The target was peptidase P60 from Hyphomicrobiales.

Target sequence: MIRREVLSEAEKWLGTPYRHQAAERGVGCDCLGLIRGVWASVYGTTIPLAAPYAADWAERCGAERLLHAARLYCGPAVPVLHMAPGDLIFFRWRPQFAAKHVGILADADHFIHAYEQAGVVKSALVAGWRRRIAAVHRFPEKTEVC

Starting minibinder: MELKIVKQFYQDEFEMELKGTEEEKEEYKEDLKEEIEEADDEEIKKLLKFLYGEAEKHIKGEKSREEAMKSLKEFIR

Backbone model:
Amino acid sequence: MIRREVLSEAEKWLGTPYRHQAAERGVGCDCLGLIRGVWASVYGTTIPLAAPYAADWAERCGAERLLHAARLYCGPAVPVLHMAPGDLIFFRWRPQFAAKHVGILADADHFIHAYEQAGVVKSALVAGWRRRIAAVHRFPEKTEVC
Amino acid sequence: MELKIVKQFYQDEFEMELKGTEEEKEEYKEDLKEEIEEADDEEIKKLLKFLYGEAEKHIKGEKSREEAMKSLKEFIR
């Protein structure tokens, strides 16, 4: 199952320092850089890129572009009650804000993410994080991405 | 290291929530109350109780957001 490969790869990223706009395991990444790195490792490709939205990269964590990309590349959102290890969890601070953070569910109570003050860590999914879940998406099976 | 990361999240949350509307601040205070009841770790429970008290003081007009943030940074140190 793709979720096991995703989680196995995400765990290899633990300890990667935080670095804005980076995506290099063990060297540096930001929240989206972690996802891009895991994607590249699992699928052997970058997230399919059209040149146009690379120009908006600086705003991607601050705009609903994050959730738009998730729908585009991962398909429809998964109901939060059905989230499982290996799923993408997107967060927003308040309902009116764009989703600005993303991580990978590790188990029922933990997720792996790049947190600015800590780098790539496994964090407890405490109530404050749970209240801020904006969407859950699932990595597609490799036969679906081919 | 997990405890330090959770404490950092609570600090970030507190800073953001106190920039909210009065209704949002009251909601945050109630969320903290529920979290305190569910907390297992004694250091986390102490922090949550501290956050609740500071949020309440701020809502009542006894402390500015800046004063509450300063108190929190000293508490965590």

Every structure and binding effect described here was computed, and none was measured.

## Step 1: Glu2, Asp12 and Glu13

This step combined p.Glu2His, p.Asp12Met and p.Glu13Phe in the binder's first helix. Glu2 had hydrogen-bonded to target His110 and Asp12 to target Tyr115, while Glu13 lay against target Trp93 and paired with Arg131 and Arg132. The thing to know about this trio is that it greatly weakened the predicted interaction, so the starting design remained the reference, the best so far.

Met12 and Phe13 both reached target Trp129, but those hydrogen bonds and salt bridges vanished and the binder shifted. The added bulk may have disturbed the fit.

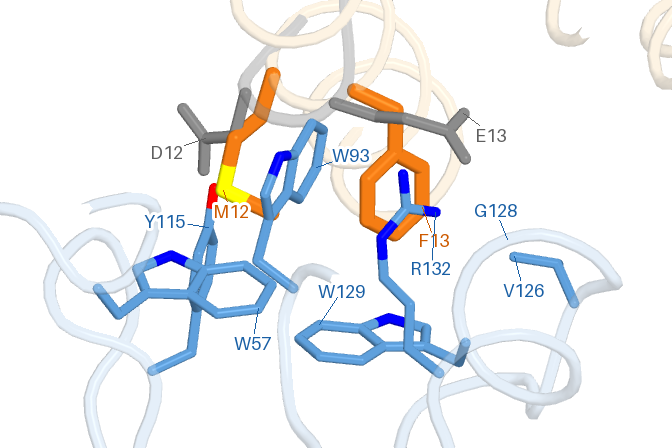
p.Glu13Phe and p.Asp12Met near target Trp93, Tyr115, Trp129 and Arg132, with old side chains gray, new ones orange and target residues blue. Dashes in these pictures mark polar contacts in a single prediction; some don't hold up in repeat predictions, and the text doesn't count them.

## Step 2: Ile5, Asp12 and Lys19

Next came p.Ile5Leu, p.Asp12Leu and p.Lys19Phe. Ile5 had rested on target Val121, Asp12 bonded to Tyr115, and Lys19 only grazed Arg94. Relative to the reference, predicted association was far weaker.

No reliable binding position emerged. Leucine cannot hydrogen-bond to target Tyr115, which was one possible cause.

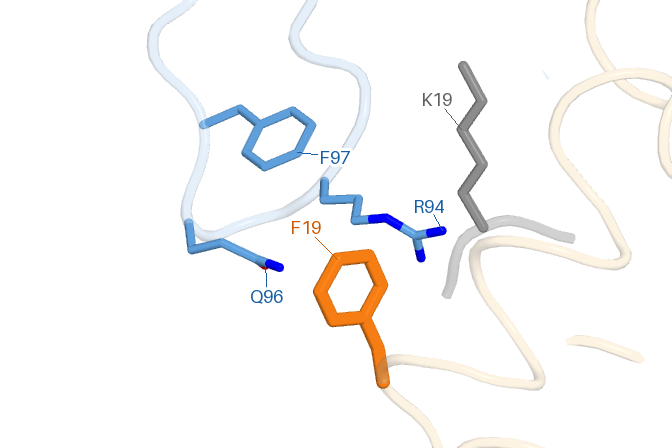
p.Lys19Phe, overlaid on the earlier pose, near target Arg94, Gln96 and Phe97.

## Step 3: Glu2, Asp12 and Glu17

The changes p.Glu2Lys, p.Asp12Ile and p.Glu17Asp altered the partners of target His110, Tyr115 and the Arg94/Arg132 pair, respectively. Scored against the target, the variant showed a large loss in predicted affinity.

Its placement was uncertain. Every hydrophobic replacement of Asp12 had now fared badly, though always alongside other changes.

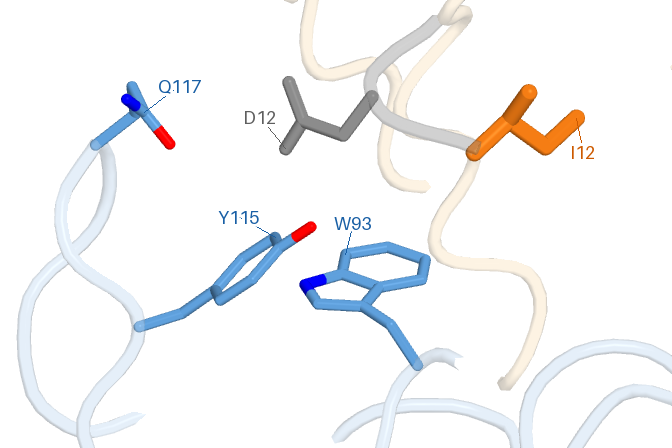
p.Asp12Ile, overlaid on the earlier pose, near target Trp93, Tyr115 and Gln117.

## Step 4: Glu13 and Glu35

Here p.Glu13Leu was paired with p.Glu35Asp in the second helix. Glu13 had met target Trp93, Arg131 and Arg132, while Glu35 touched Ala127 and paired with Arg131. Following these changes, the modelled complex was more stable, and it became the reference.

Leu13 nestled against target Trp93 and Arg132, and Asp35 kept its predecessor's contacts. Binder Tyr10 gained a hydrogen bond to the backbone of target Gly128, and Glu34 a salt bridge to Arg131. Leucine plausibly suited the tryptophan ring and arginine's carbon stem, though either change could have contributed.

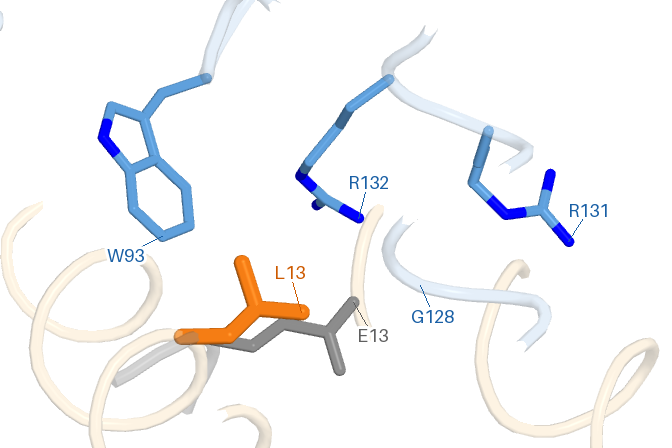
p.Glu13Leu among target Trp93, Gly128, Arg131 and Arg132.

## Step 5: Glu17 and Glu24

Both p.Glu17Gln and p.Glu24Met removed a negative charge. Each glutamate had paired with target Arg94; Glu17 also reached Arg132, and Glu24 bonded to Gln96. With these changes engineered in, the target was predicted to find the binder a much looser partner.

Met24 still leaned on target Arg94, while Gln17 merely brushed Trp93 and Arg132. The lost salt bridges were the likely cost.

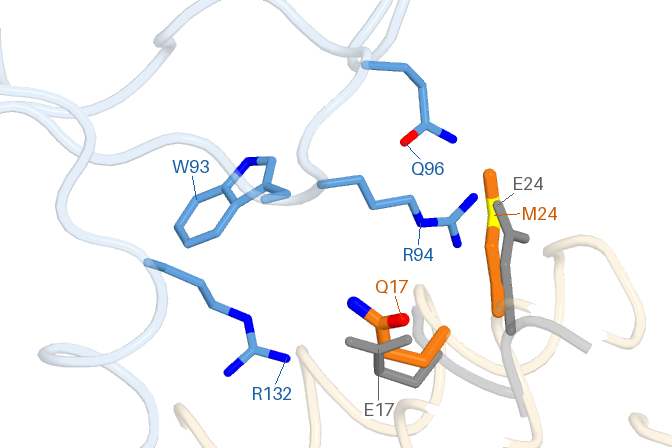
p.Glu24Met and p.Glu17Gln near target Trp93, Arg94, Gln96 and Arg132.

## Step 6: Gln8, Leu13 and Asp35

This variant carried p.Gln8Glu, p.Leu13Asn and p.Asp35Phe. Gln8 had touched target Gln117, Leu13 lay on Trp93 and Arg132, and Asp35 met Ala127 and Arg131. The set was evaluated for binding, and the computed call was strongly unfavorable.

The binder had no dependable placement. Giving up both a hydrophobic side chain and an arginine's acidic partner may have been too much.

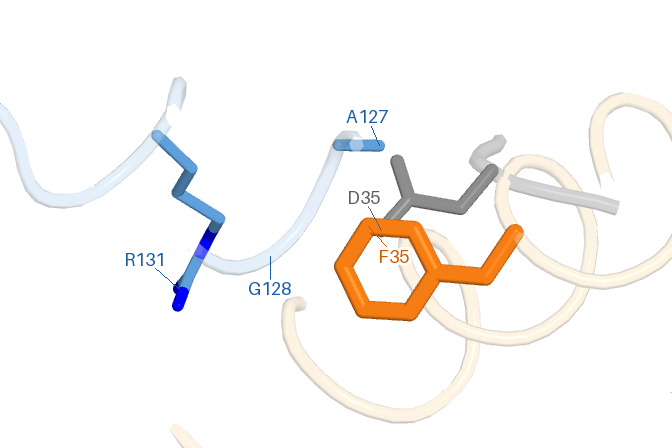
p.Asp35Phe near target Ala127, Gly128 and Arg131.

## Step 7: Met16 and Glu17

The neighboring changes p.Met16Glu and p.Glu17Gly replaced a methionine resting on target Trp93 and the glutamate bridging Arg94 and Arg132. Together they sharply weakened the predicted interaction.

Neither new residue held a lasting contact, and binder Glu24 lost its salt bridge to target Arg94. Glycine may also have loosened the helix.

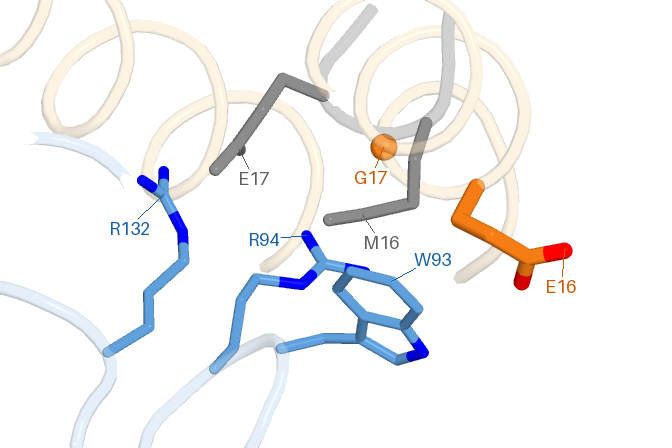
p.Met16Glu and p.Glu17Gly near target Trp93, Arg94 and Arg132.

## Step 8: Glu24

Alone, p.Glu24Asp shortened an acid that lay along target Arg94, paired with it and hydrogen-bonded to Gln96. Compared with the reference, it weakened the predicted association.

Asp24 kept only the salt bridge. In this setting, the shorter side chain apparently lacked the reach for the rest.

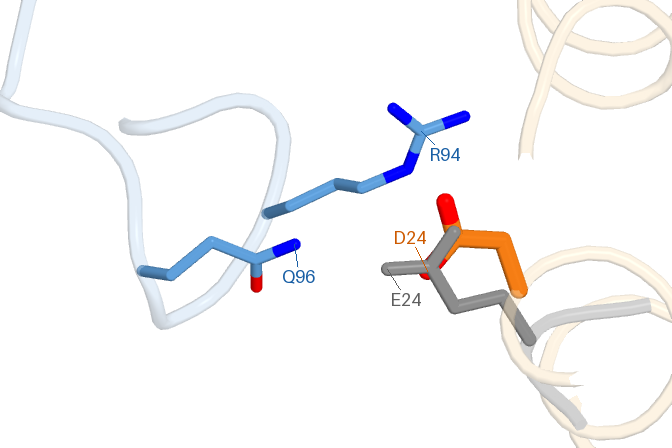
p.Glu24Asp beside target Arg94 and Gln96.

## Step 9: Asp35

The change p.Asp35Lys reversed the charge of a residue that touched target Ala127 and paired with Arg131. This variant scored a large loss in computed affinity.

It could not be placed with confidence. Lysine probably brought repulsion from target Arg131 where aspartate had offered attraction.

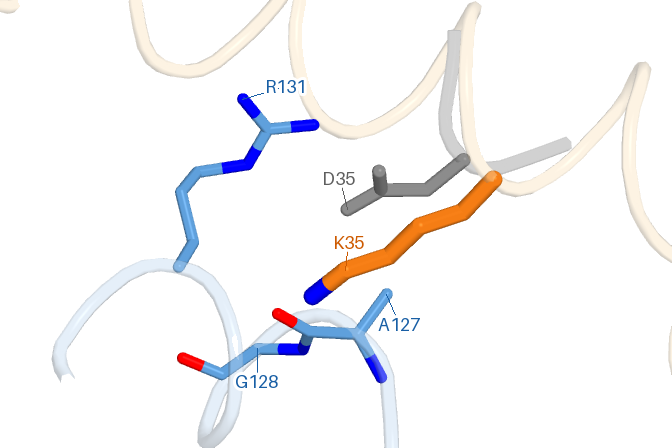
p.Asp35Lys, overlaid on the earlier pose, near target Ala127, Gly128 and Arg131.

## Step 10: Met1, Ile5 and Glu17

Here the changes were p.Met1Phe, p.Ile5Pro and p.Glu17Leu. Met1 had touched target Ala124, Ile5 sat on Val121, and Glu17 paired with Arg94 and Arg132. Following them, the predicted complex was less stable.

Pro5 still met target Val121, but Phe1 made no persistent contact and Leu17 only skimmed Trp93. Missing salt bridges or proline's strain on the helix could have been responsible.

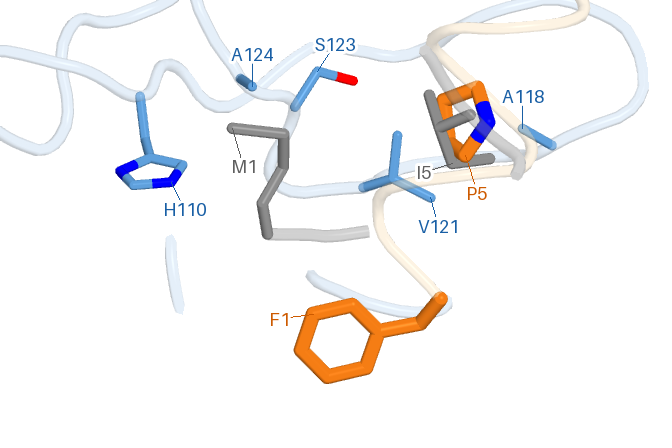
p.Ile5Pro and p.Met1Phe near target His110, Val121 and Ala124.

## Step 11: Gln8

The single change p.Gln8Leu replaced a polar side chain lying against target Gln117. With it, the target was expected to find the binder a tighter partner, and this became the reference.

Leu8 only grazed target Tyr115, while binder Met16 gained contact with Arg94. These contacts did not clearly explain the gain; leucine's preference for helices may have helped.

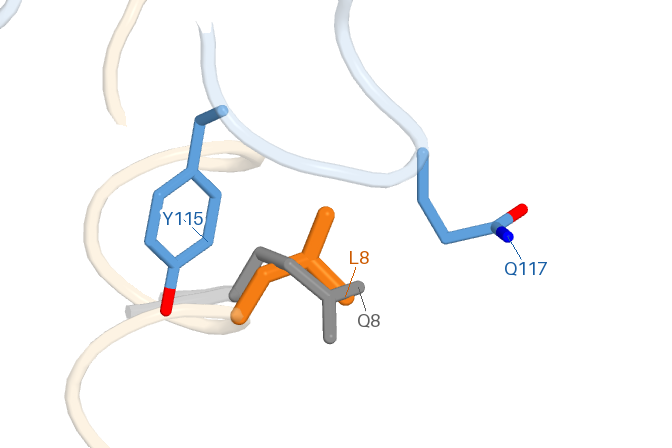
p.Gln8Leu beside target Tyr115 and Gln117.

## Step 12: Leu13

With p.Leu13Asp, an acid replaced the leucine on target Trp93 and Arg132. The predicted effect on binding was strongly unfavorable.

Asp13 touched target Trp93 and formed a salt bridge with Arg132, yet the binder shifted and its Met16 lost hold of Arg94. An ion pair seemed a poor trade for leucine's hydrophobic fit.

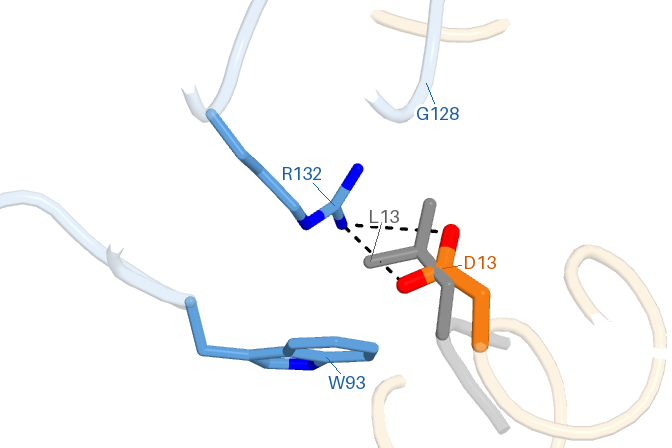
p.Leu13Asp among target Trp93, Gly128 and Arg132.

## Step 13: Ile5, Gln11 and Glu24

This step joined p.Ile5Leu, p.Gln11Lys and p.Glu24Asp. In the reference, Ile5 only brushed target Ala118, Val121 and Ser123, Gln11 had no regular partner, and Glu24 engaged Arg94 and Gln96. The combination strengthened the predicted interaction, and all three changes were carried forward.

Leu5 settled onto target Val121, Leu8 onto Tyr115, and Lys11 lightly met Gln117. Asp24 both paired with and lay against Arg94. Since p.Glu24Asp alone had hurt earlier, the gain may have come from its companions or the altered setting.

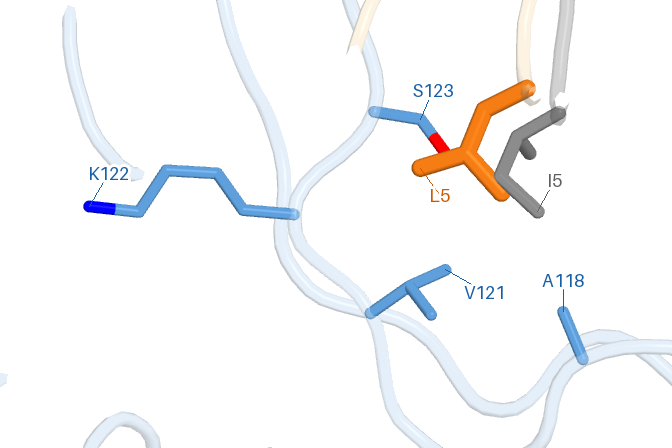
p.Ile5Leu near target Ala118, Val121, Lys122 and Ser123.

## Step 14: Glu2, Leu5 and Phe9

Next were p.Glu2Arg, p.Leu5Met and p.Phe9Leu. Glu2 had met target His110 and Ala124, Leu5 sat on Val121, and Phe9 spanned Trp93, Val126, Gly128 and Trp129. Relative to the reference, modelled association weakened.

Met5 also reached target Tyr115 and Ala118, but Arg2 lost the His110 hydrogen bond, and Leu9 and Val6 both lost Val126. Leucine may have underfilled the space the aromatic ring had occupied.

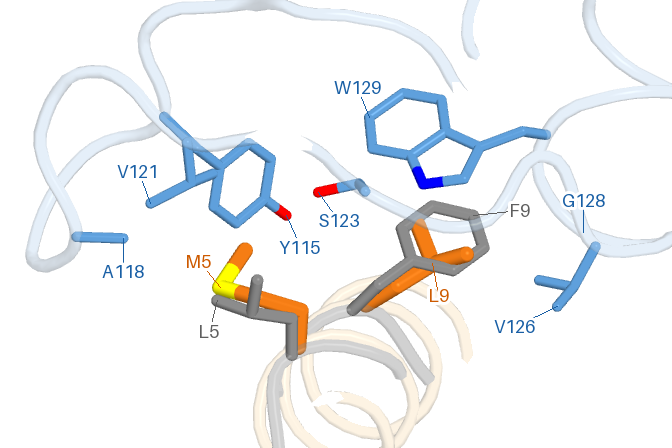
p.Phe9Leu and p.Leu5Met near target Tyr115, Val121, Val126 and Trp129.

## Step 15: Leu13

The change p.Leu13Gln put a neutral polar group where leucine met target Trp93 and Arg132. Scored against the target, it gave a large drop in predicted affinity.

Gln13 touched the same residues. Together with the aspartate result, this suggested that the site preferred a nonpolar side chain, and that contact alone was not enough.

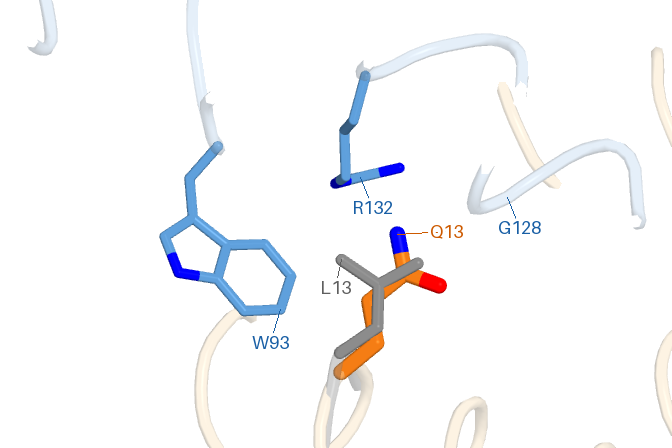
p.Leu13Gln among target Trp93, Gly128 and Arg132.

## Step 16: Leu8 and Lys11

Here p.Leu8Met accompanied p.Lys11His. Leu8 had lain against target Tyr115 and Gln117, and Lys11 just reached Gln117. Following these changes, the modelled complex was about equally stable, and the reference stayed.

Met8 kept leucine's contacts, while His11 had no consistent partner. Methionine seemed a fair substitute at position 8, and position 11 looked peripheral.

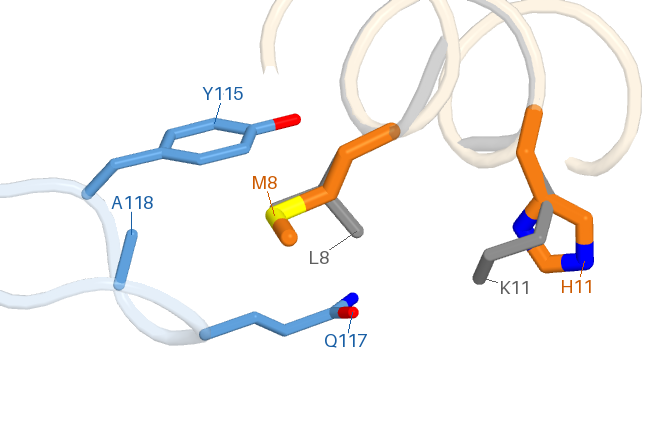
p.Leu8Met and p.Lys11His near target Tyr115, Gln117 and Ala118.

## Step 17: Phe9, Leu13 and Asp31

This variant combined p.Phe9Asn, p.Leu13Val and p.Asp31Ser. Phe9 and Leu13 had shared target Trp93, while Asp31 held Arg131 through a salt bridge and a backbone hydrogen bond. So altered, the binder was predicted to be a far looser partner.

No trustworthy arrangement was found. Shrinking both hydrophobic side chains while removing an acid probably undermined several anchors at once.

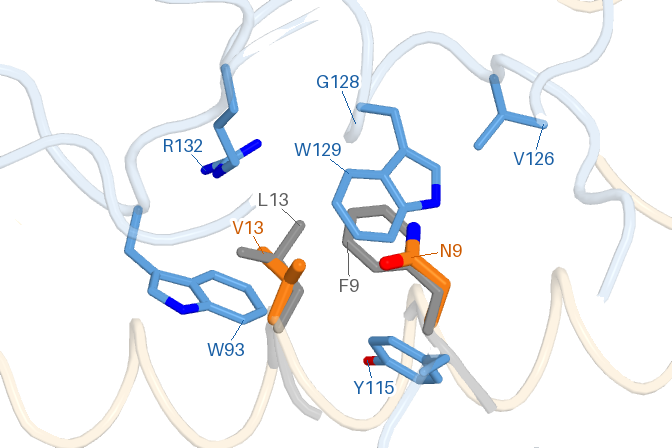
p.Phe9Asn and p.Leu13Val, overlaid on the earlier pose, near target Trp93, Val126, Trp129 and Arg132.

## Step 18: Glu2, Met16 and Asp35

The changes were p.Glu2Pro, p.Met16Gln and p.Asp35Glu. Glu2 had bonded to target His110, Met16 lay across Trp93 and Arg94, and Asp35 met Ala127 and Arg131. The computed call on binding was strongly unfavorable.

Glu35 kept the salt bridge, but Pro2 made no lasting contact, Gln16 retained only target Trp93, and binder Asp31 lost its backbone hydrogen bond with Arg131. Any of these losses could have mattered.

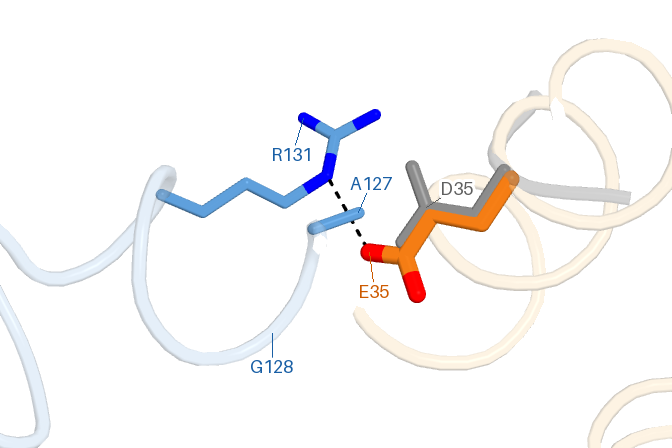
p.Asp35Glu beside target Ala127, Gly128 and Arg131.

## What this target wants

The best design came from step 13 and carried p.Ile5Leu, p.Gln8Leu, p.Gln11Lys, p.Glu13Leu, p.Glu24Asp and p.Glu35Asp. Its predicted binding was far better than the start's, with a confidently modelled interface.

Final sequence: MELKLVKLFYKDLFEMELKGTEEDKEEYKEDLKEDIEEADDEEIKKLLKFLYGEAEKHIKGEKSREEAMKSLKEFIR

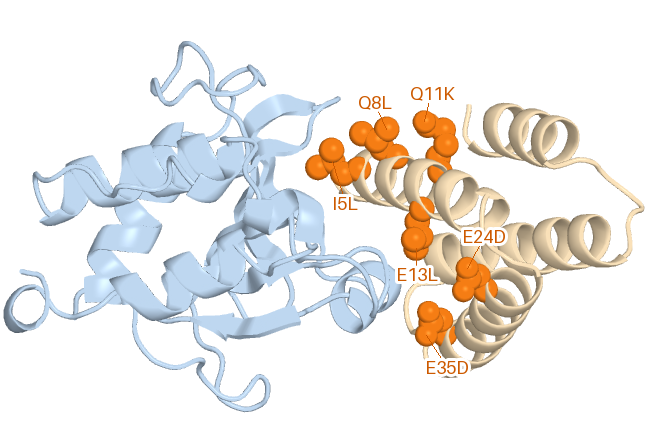
The final complex, with the target pale blue, the binder pale orange and side chains that differ from the start as orange spheres.

The predictions favored a hydrophobic stripe along the binder's first helix: Leu5 on target Val121, leucine or methionine at position 8 by Tyr115, and Phe9, Leu13 and Met16 around Trp93. Binder Val6 and Tyr10 covered target Val126, though neither was varied.

Around that stripe, they favored acids: binder Glu17 and Asp24 for target Arg94, with Glu17 also reaching Arg132, and Asp31, Glu34 and Asp35 for Arg131. They also supported keeping binder Glu2 and Asp12 bonded to target His110 and Tyr115, although those were only changed in combinations.

The clearest predicted things to avoid were aspartate or glutamine in place of Leu13 and a positive charge at binder position 35. Variants that shrank Phe9, made Met16 polar or removed the charge of Glu17 also fared worse, each alongside other changes.